Substitutions in a minibinder against a 4Fe-4S domain-containing protein

The starting design is a helical minibinder of 69 residues, modelled against a 4Fe-4S domain-containing protein.

Starting design: QRREIYREQFISFLKDDFGDDYKKALEKFNNADYDAFVAIFEEYGFDKEKDKEALEYLWEYFKKYVRNQ

Target: MEIKEVLPCIADPKKLRVIGRVDGNFPAVMPYLARLIPNASYNEKRGWISFKKGQRIITIHEDGFVAMTQIKDEDEAKSILGEIEQKAQEAWEKRNKIDLSKPLEKTVVSPFDVYNYLPKTNCKRCGEQTCMAFAVKLLNGEVDIKACKPLFEDKKYEGLRETLIGMLVAAGYDLEL

Predicted starting complex, target first:
């Protein structure tokens, strides 16, 4: 495993966002690894596994890159990467015994998680009837985050915008900003 | 314990979208089937066809964490 990038967290600048890389049989290991990690979400179409560990969102990409949030230091990041690499090796070795018919959630982020960081004005400027409808479609990839015009135009929503972007990126979304 | 957090999240959302009517709406939801649940939301800006996925999510969430509290 290898640490690639270390940045301050947007929501808590005393914590780190870390991007690392783990070795393994990627992308083929992904469906097996997703079922070996407790309470993991697996988005096969987008190619990621996401799970929460306390305040941390950890996202494993199909190319072996791992994105992490709320990390204390590089030693903690290395520990988490090592655990993921071990689980990936175990998942591949035991793949014949892992039941792929078990359904998994597609994302660790819920519509209410998104809604909490929207303006909640139901202004319809995004083309949706309500902010909740926008939240659902955003997670499904049916709308662009920038379609919520107030979130990007009004400085009073700057904190909400940055938190929402950080949460979605940590969950594996590739936002067009 | 976690159920109370999820219930409060739904109620907060109702306050945002229903305003002062949120308590009356919540009472109506407890006796509603899905069609009645949707009809109440349509009075407050939801569209049955365009917002189908959002309404189905809210219905399942309501049944799981909110109903009969």
């Amino acid at each position: 495993m290898e640490i690639k990038e270390v940045l301050p967290c947007i929501a808590d600048p005393k914590k780190l966002r870390v991007i690392g890389r783990v070795d393994g049989n990627f992308p083929a290991v992904m469906p097996y690894l997703a079922r070996l990690i407790p309470n993991a979400s697996y988005n096969e179409k987008r190619g990621w596994i996401s799970f929460k560990k306390g305040q941390r969102i950890i996202t494993i990409h199909e190319d072996g890159f791992v994105a992490m949030t709320q990390i204390k230091d590089e030693d903690e990041a290395k520990s988490i990467l090592g655990e993921i690499e071990q689980k990936a090796q175990e998942a591949w070795e035991k793949r014949n015994k892992i039941d792929l018919s078990k359904p998994l959630e597609k994302t660790v982020v819920s519509p209410f998680d998104v809604y909490n960081y929207l303006p909640k004005t139901n202004c319809k400027r995004c083309g949706e009837q309500t902010c909740m409808a926008f939240a659902v479609k955003l997670l499904n990839g049916e709308v662009d985050i920038k379609a919520c015009k107030p979130l990007f135009e009004d400085k009073k929503y700057e904190g909400l915008r940055e938190t929402l972007i950080g949460m979605l990126v940590a969950a594996g979304y590739d936002l067009e900003l | 314990q976690r159920r109370e957090i999820y219930r409060e999240q739904f109620i907060s959302f109702l306050k945002d979208d229903f305003g002062d009517d949120y308590k009356k709406a919540l009472e109506k939801f407890n006796n509603a089937d899905y069609d009645a649940f949707v009809a109440i939301f349509e009075e407050y800006g939801f569209d049955k066809e365009k917002d189908k996925e959002a309404l189905e999510y809210l219905w399942e969430y309501f049944k799981k964490y909110v109903r009969n509290q």

In the binder's helix 1, Gln9, Phe10 and Phe13 gather around target Phe112, while Asp16 and Asp17 hydrogen bond to target Tyr115. From helix 4, Tyr57, Leu58 and Tyr61 also meet Phe112, and Ala54 touches target Val136. The loop before helix 4 lies along target Gln129 and Thr130. All structures and binding effects here are model predictions, so experiments might show something different.

Each mutant is compared with the parent sequence, the best design up to that point. Substitutions are always in the binder.

The Tyr6Lys/Asp16Asn mutant is predicted to bind more tightly than the starting design. Position 6, in helix 1, has no lasting target contact with either side chain. Asn16 keeps the hydrogen bond to target Tyr115 and adds one to the backbone of target Lys120, perhaps because an amide can donate as well as accept. Neither substitution is tested alone, and both enter the parent sequence.

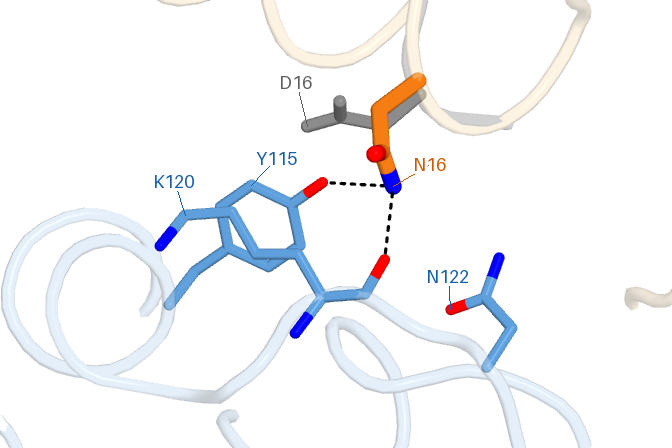
Asp16Asn beside target Tyr115, Lys120 and Asn122, with the old side chain gray, the new one orange and target residues blue. Dashes in these pictures mark polar contacts in a single prediction; some don't hold up in repeat predictions, and the text doesn't count them.

Lys52Arg is predicted to leave binding about the same. Lys52, in helix 4, has no regular partner on the target, and arginine only grazes target Gln55. Exchanging positive side chains here seems to matter little, and lysine stays.

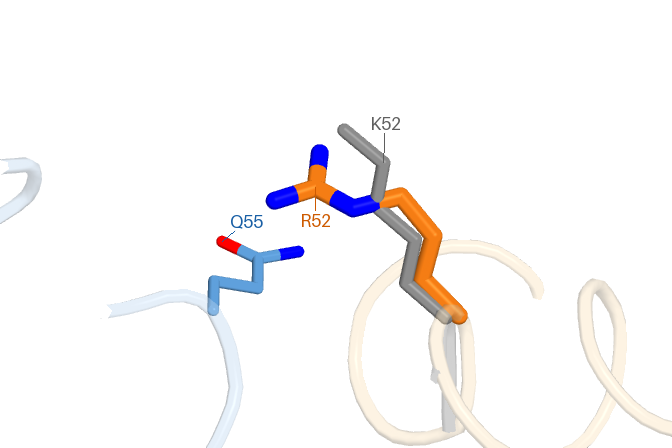
Lys52Arg with target Gln55.

Asp17Glu is predicted to boost binding. In the parent sequence, Asp17 hydrogen bonds to target Asn122, whereas glutamate, one carbon longer, reaches both Asn122 and Tyr115. The binder's loop also gains contacts with target Gln129, through the Gly45 backbone and Asp47, although Glu53 loses its hydrogen bond to target Asn140. The extra reach plausibly improves the fit, and Glu17 is carried forward.

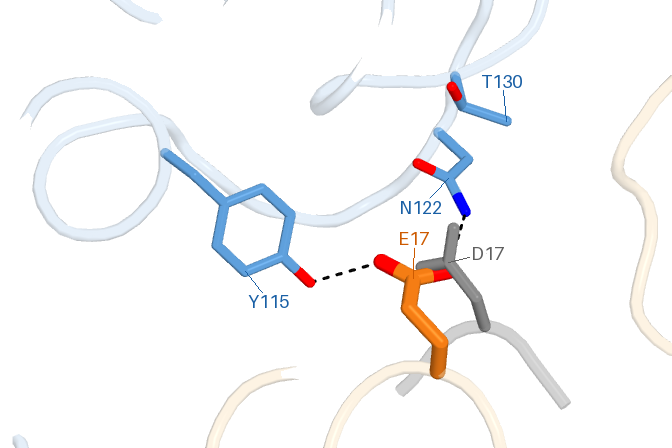
Asp17Glu with target Tyr115, Asn122 and Thr130.

With Tyr57Leu/Tyr61Phe, little change in binding is expected. Leu57 still touches target Pro111 but gives up Phe112, while Phe61 rests against Phe112 as tyrosine did, suggesting that the hydroxyl is dispensable. A new hydrogen bond from binder Gln9 to target Asp113 may offset the lost packing. Neither substitution is kept.

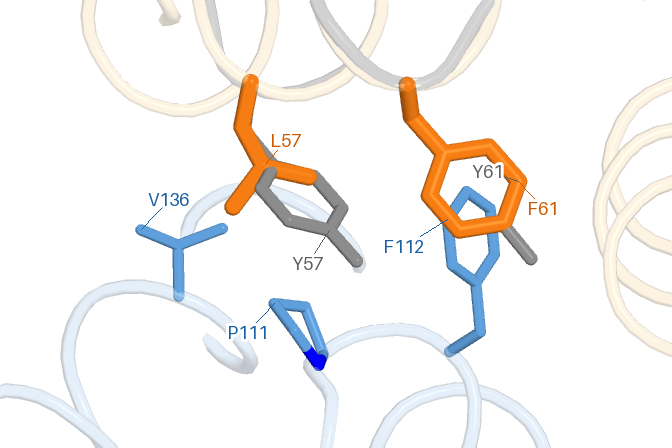
Tyr57Leu/Tyr61Phe with target Pro111, Phe112 and Val136.

The Phe46Met/Asp47Glu mutant is expected to be a much weaker binder. In the parent sequence these loop residues lie against target Thr130 and Gln129, respectively, but the mutant cannot be placed on the target with confidence. Losing the rigid ring or lengthening the acid could each unsettle the loop, and the pair is dropped.

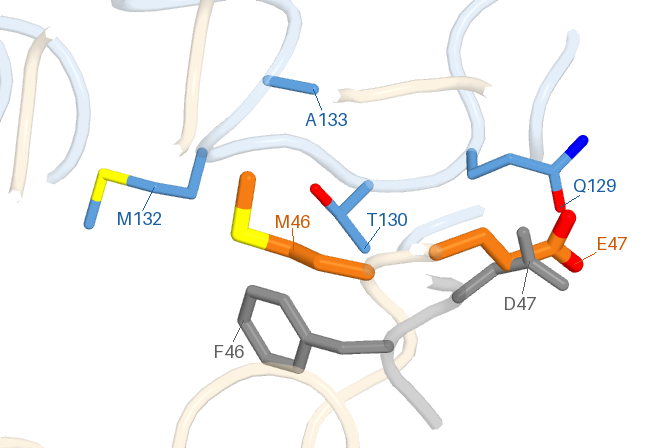
Phe46Met/Asp47Glu with target Gln129, Thr130, Met132 and Ala133.

Asn16Ala/Tyr57Ile makes no clear difference to predicted binding. Ala16 touches target Tyr115 but cannot form asparagine's hydrogen bond, and Ile57 trades target Pro111 and Phe112 for Val136. Meanwhile, binder Gln9 bonds to target Asp113 and Glu17 settles against Tyr115. Losses and gains may balance, and the parent sequence stands.

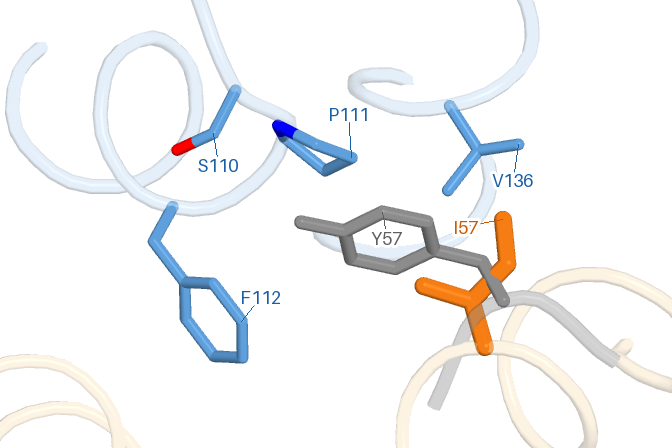
Tyr57Ile with target Ser110, Pro111, Phe112 and Val136.

Ala54Leu is predicted to diminish binding sharply. Leucine meets the same target residues as alanine, Met132 and Ala133, but the binder's loop suffers: Gly45 and Asp47 let go of target Gln129, and Asp51 loses its hydrogen bond to Thr130. The larger side chain probably wedges helix 4 away from the target, taking the loop with it. Alanine is retained.

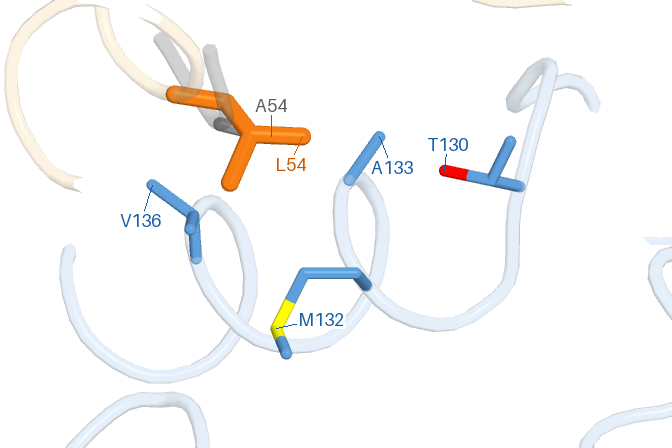
Ala54Leu with target Thr130, Met132, Ala133 and Val136.

The Gly45Val/Ala54Val mutant is predicted to bind far more weakly. Val45 touches target Thr130, but the backbone hydrogen bond to Gln129 is gone. Val54 adds target Val136 to its neighbours, while binder Asp47 and Asp51 lose their holds on Gln129 and Thr130. Valine may restrict a turn that needs glycine, crowd position 54, or both. The pair is not adopted.

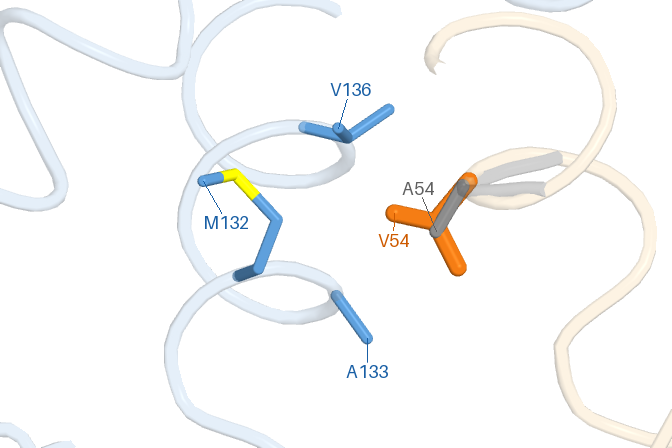
Ala54Val with target Met132, Ala133 and Val136.

A much weaker binder is also expected from Ala54Ile, which is set aside. Isoleucine keeps target Met132 and exchanges Ala133 for Val136, while binder Gly45, Asp47 and Asp51 all part from target Gln129. Glu53 recovers its bond to target Asn140, apparently too little to make up for the loop.

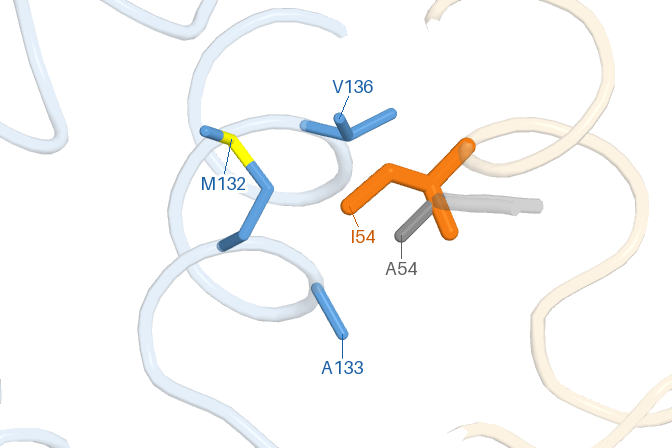
Ala54Ile with target Met132, Ala133 and Val136.

Ala54Phe is predicted to diminish binding greatly. No reliable binding arrangement emerges, so the ring's contacts are unknown. Taken with the other substitutions here, this suggests that the space against target Met132 and Ala133 fits little more than a methyl group. Ala54 stays.

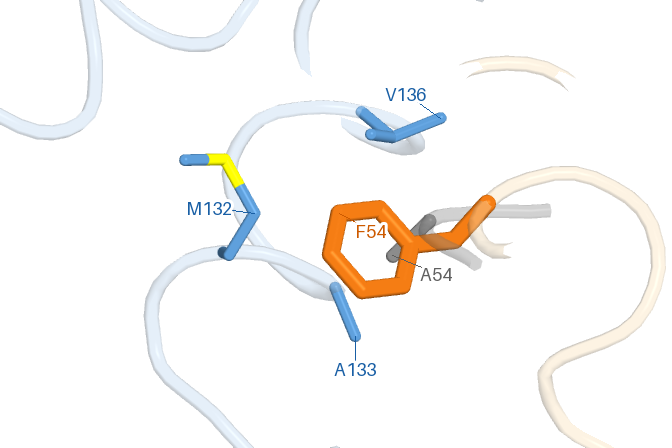
Ala54Phe with target Met132, Ala133 and Val136.

With Phe46Leu, the design is predicted to bind much more weakly. Phenylalanine rests on target Thr130, whereas leucine just brushes Ala133. The binder shifts, and Gly45, Asp47 and Lys50 lose target Gln129. Hydrophobicity alone seems insufficient, and the flat ring may be what braces the loop. Phe46 is retained.

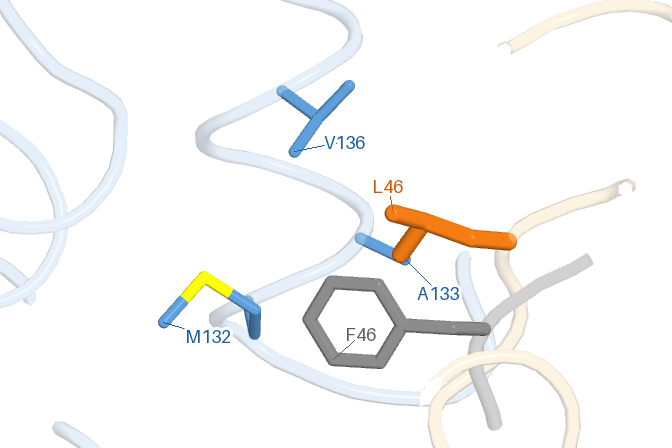
Phe46Leu with target Met132, Ala133 and Val136.

The Ile40Val/Tyr57Trp mutant is expected to be a stronger binder. Position 40, in helix 3, stays off the target before and after. Trp57 keeps target Pro111 and Phe112 and extends to Met132, so its larger ring covers more of the hydrophobic patch. That is a plausible source of the gain, although an indirect effect of Val40 cannot be excluded. Both join the parent sequence.

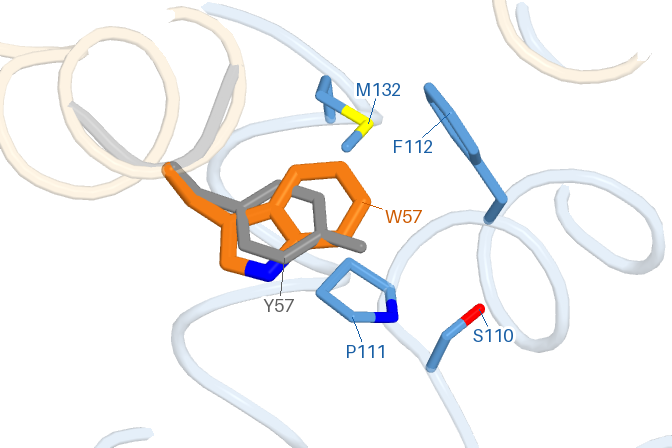
Tyr57Trp with target Ser110, Pro111, Phe112 and Met132.

Glu53Tyr/Tyr61Ile is predicted to diminish binding. Tyr53 removes a negative charge from beside target Glu142, which should be favorable, but makes only glancing contact with Val136. Ile61 still meets target Phe112, and binder Ala54 slips off Ala133. Isoleucine may cover Phe112 less well than a ring, though either substitution could be responsible. Neither is kept.

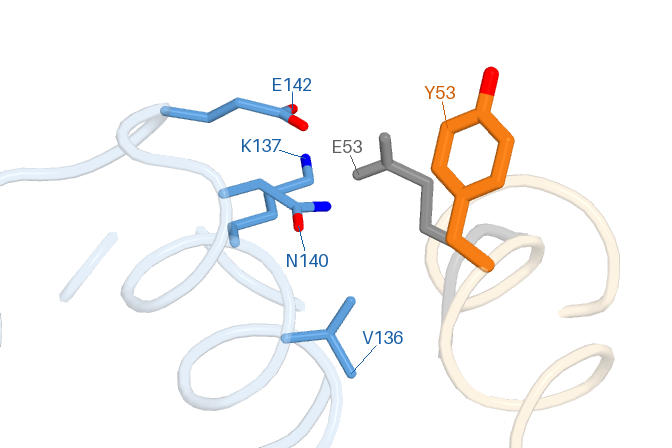
Glu53Tyr with target Val136, Lys137, Asn140 and Glu142.

The Phe46Tyr/Tyr61Phe mutant is predicted to bind about as tightly as the parent sequence. Phe46 now touches target Met132 as well as Thr130, and tyrosine keeps only Thr130. Phe61 stays against target Phe112. Both positions remain aromatic, which probably explains the tolerance, and the parent sequence is unchanged.

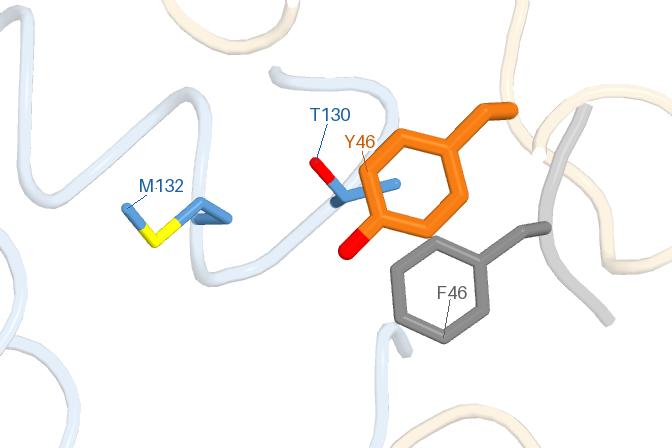
Phe46Tyr with target Thr130 and Met132.

For Asp51His, a far weaker binder is expected. Asp51 lies against target Gln129 and Thr130 and hydrogen bonds to the latter. Histidine loses that bond and touches Gln129 and Ala133 instead, while binder Gly45, Asp47 and Lys50 come away from Gln129. The bulkier ring appears to disturb the whole loop, so aspartate stays.

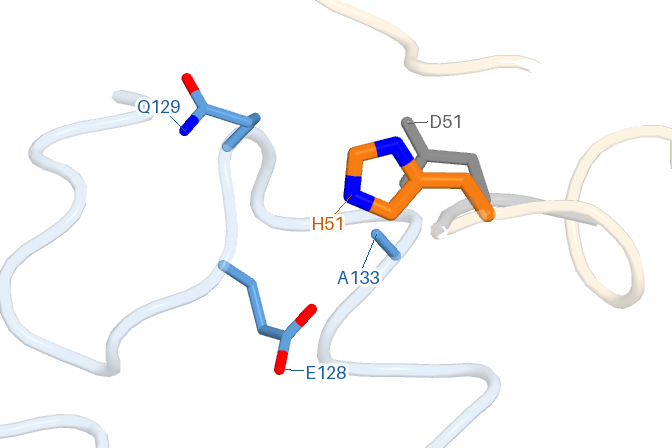
Asp51His with target Glu128, Gln129 and Ala133.

Phe46Thr/Asp51Glu is predicted to diminish binding substantially. Glu51 keeps aspartate's contacts and adds hydrogen bonds to the backbone of target Gln129 and Thr130. Thr46, however, makes no lasting contact, and binder Asp47 loses Gln129. The missing ring is the likelier cause, given Phe46Leu, but glutamate is not tested alone. The extra hydrogen bonds do not rescue the pair, which is discarded.

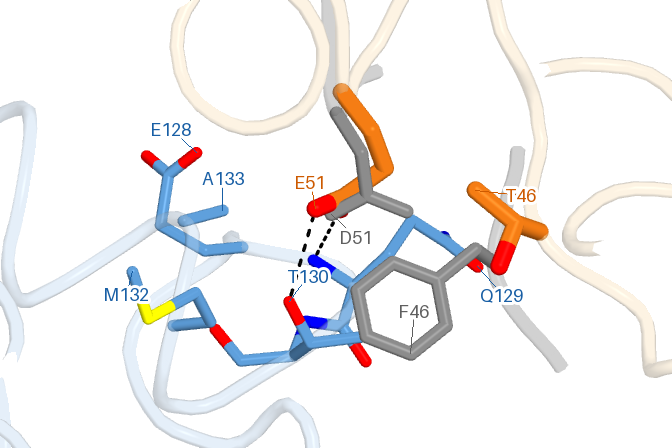
Phe46Thr/Asp51Glu with target Glu128, Gln129, Thr130, Met132 and Ala133.

The Phe46Tyr/Leu58Arg mutant is predicted to bind far more weakly and is not kept. The binder adopts a different orientation, with Tyr46 against target Gln55 instead of Thr130 and Met132. Arg58 touches target Phe112 but loses leucine's contact with Met132. Since Tyr46 is tolerated alongside Phe61, suspicion falls on placing a charge in the hydrophobic centre of the interface.

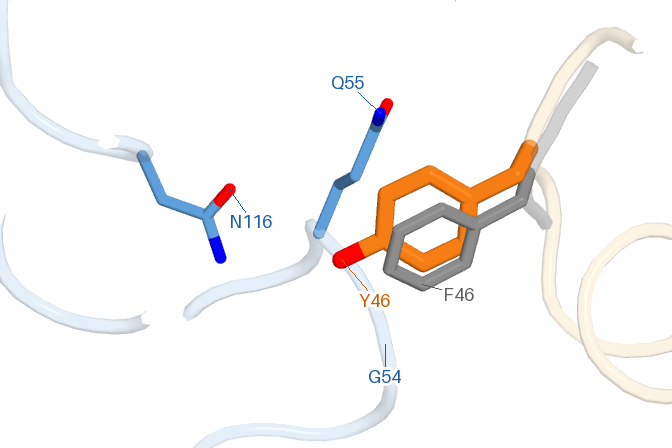
Phe46Tyr with target Gly54, Gln55 and Asn116.

Asp51Gly/Leu58Trp is expected to give a much weaker binder. Gly51 has no side chain to bond to target Thr130 and scarcely reaches Gln129. Trp58 leaves target Phe112 for Met132 and Ala133. Binder Glu17 also loses its bond to Tyr115, and Gly45 and Asp47 lose Gln129. A loosened loop, an oversized ring or both could explain this, and neither substitution is adopted.

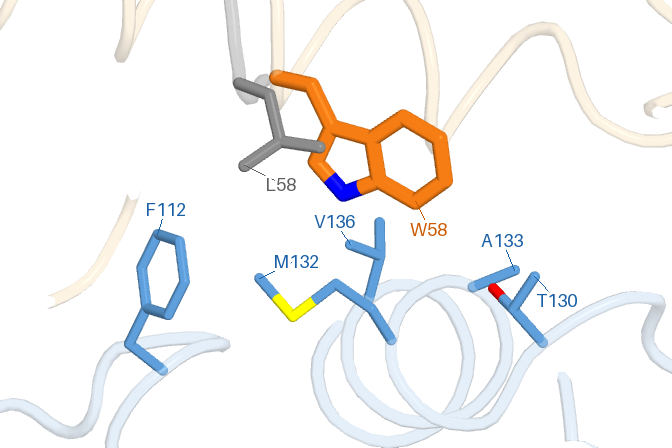
Leu58Trp with target Phe112, Thr130, Met132, Ala133 and Val136.

The best design overall carries Tyr6Lys/Asp16Asn/Asp17Glu/Ile40Val/Tyr57Trp. It is predicted to bind far more tightly than the starting design, and its interface is modelled with confidence.

Final design: QRREIKREQFISFLKNEFGDDYKKALEKFNNADYDAFVAVFEEYGFDKEKDKEALEWLWEYFKKYVRNQ

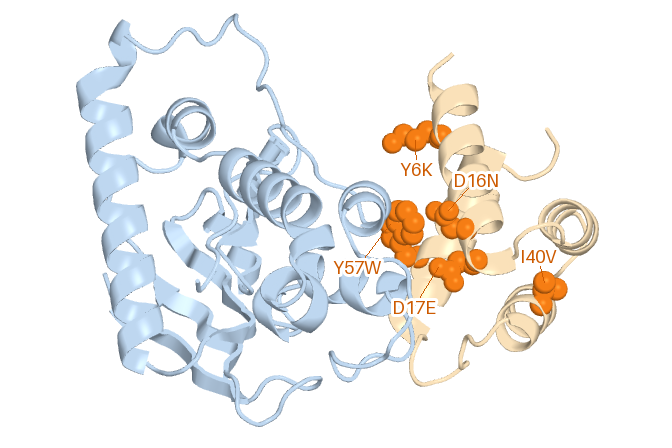
The final complex, with the target pale blue, the binder pale orange and side chains that differ from the start as orange spheres.

Against this target, the predictions favor hydrophobic cover of its Pro111, Phe112 and Met132, supplied by binder Phe10, Phe13, Trp57, Leu58 and Tyr61, with Gln9 alongside. Position 57 accepts several hydrophobic side chains, and the best design has tryptophan. Position 61 tolerates tyrosine or phenylalanine, while 58 is safest as leucine. At the polar edge, glutamate at 17 is favored for spanning target Tyr115 and Asn122. Asparagine at 16 accompanies a predicted gain, but its hydrogen bonds are absent from the final model and seem less essential.

The predictions also favor keeping the binder's loop seated on target Gln129 and Thr130, with Gly45, an aromatic ring at 46, Asp47 and Asp51, followed by a small alanine at 54 against target Met132 and Ala133. They argue against extra bulk at 54, a non-aromatic residue at 46, histidine at 51 and, less certainly, charge or a large ring at 58. New local contacts are not expected to help when they cost the loop its hold on the target.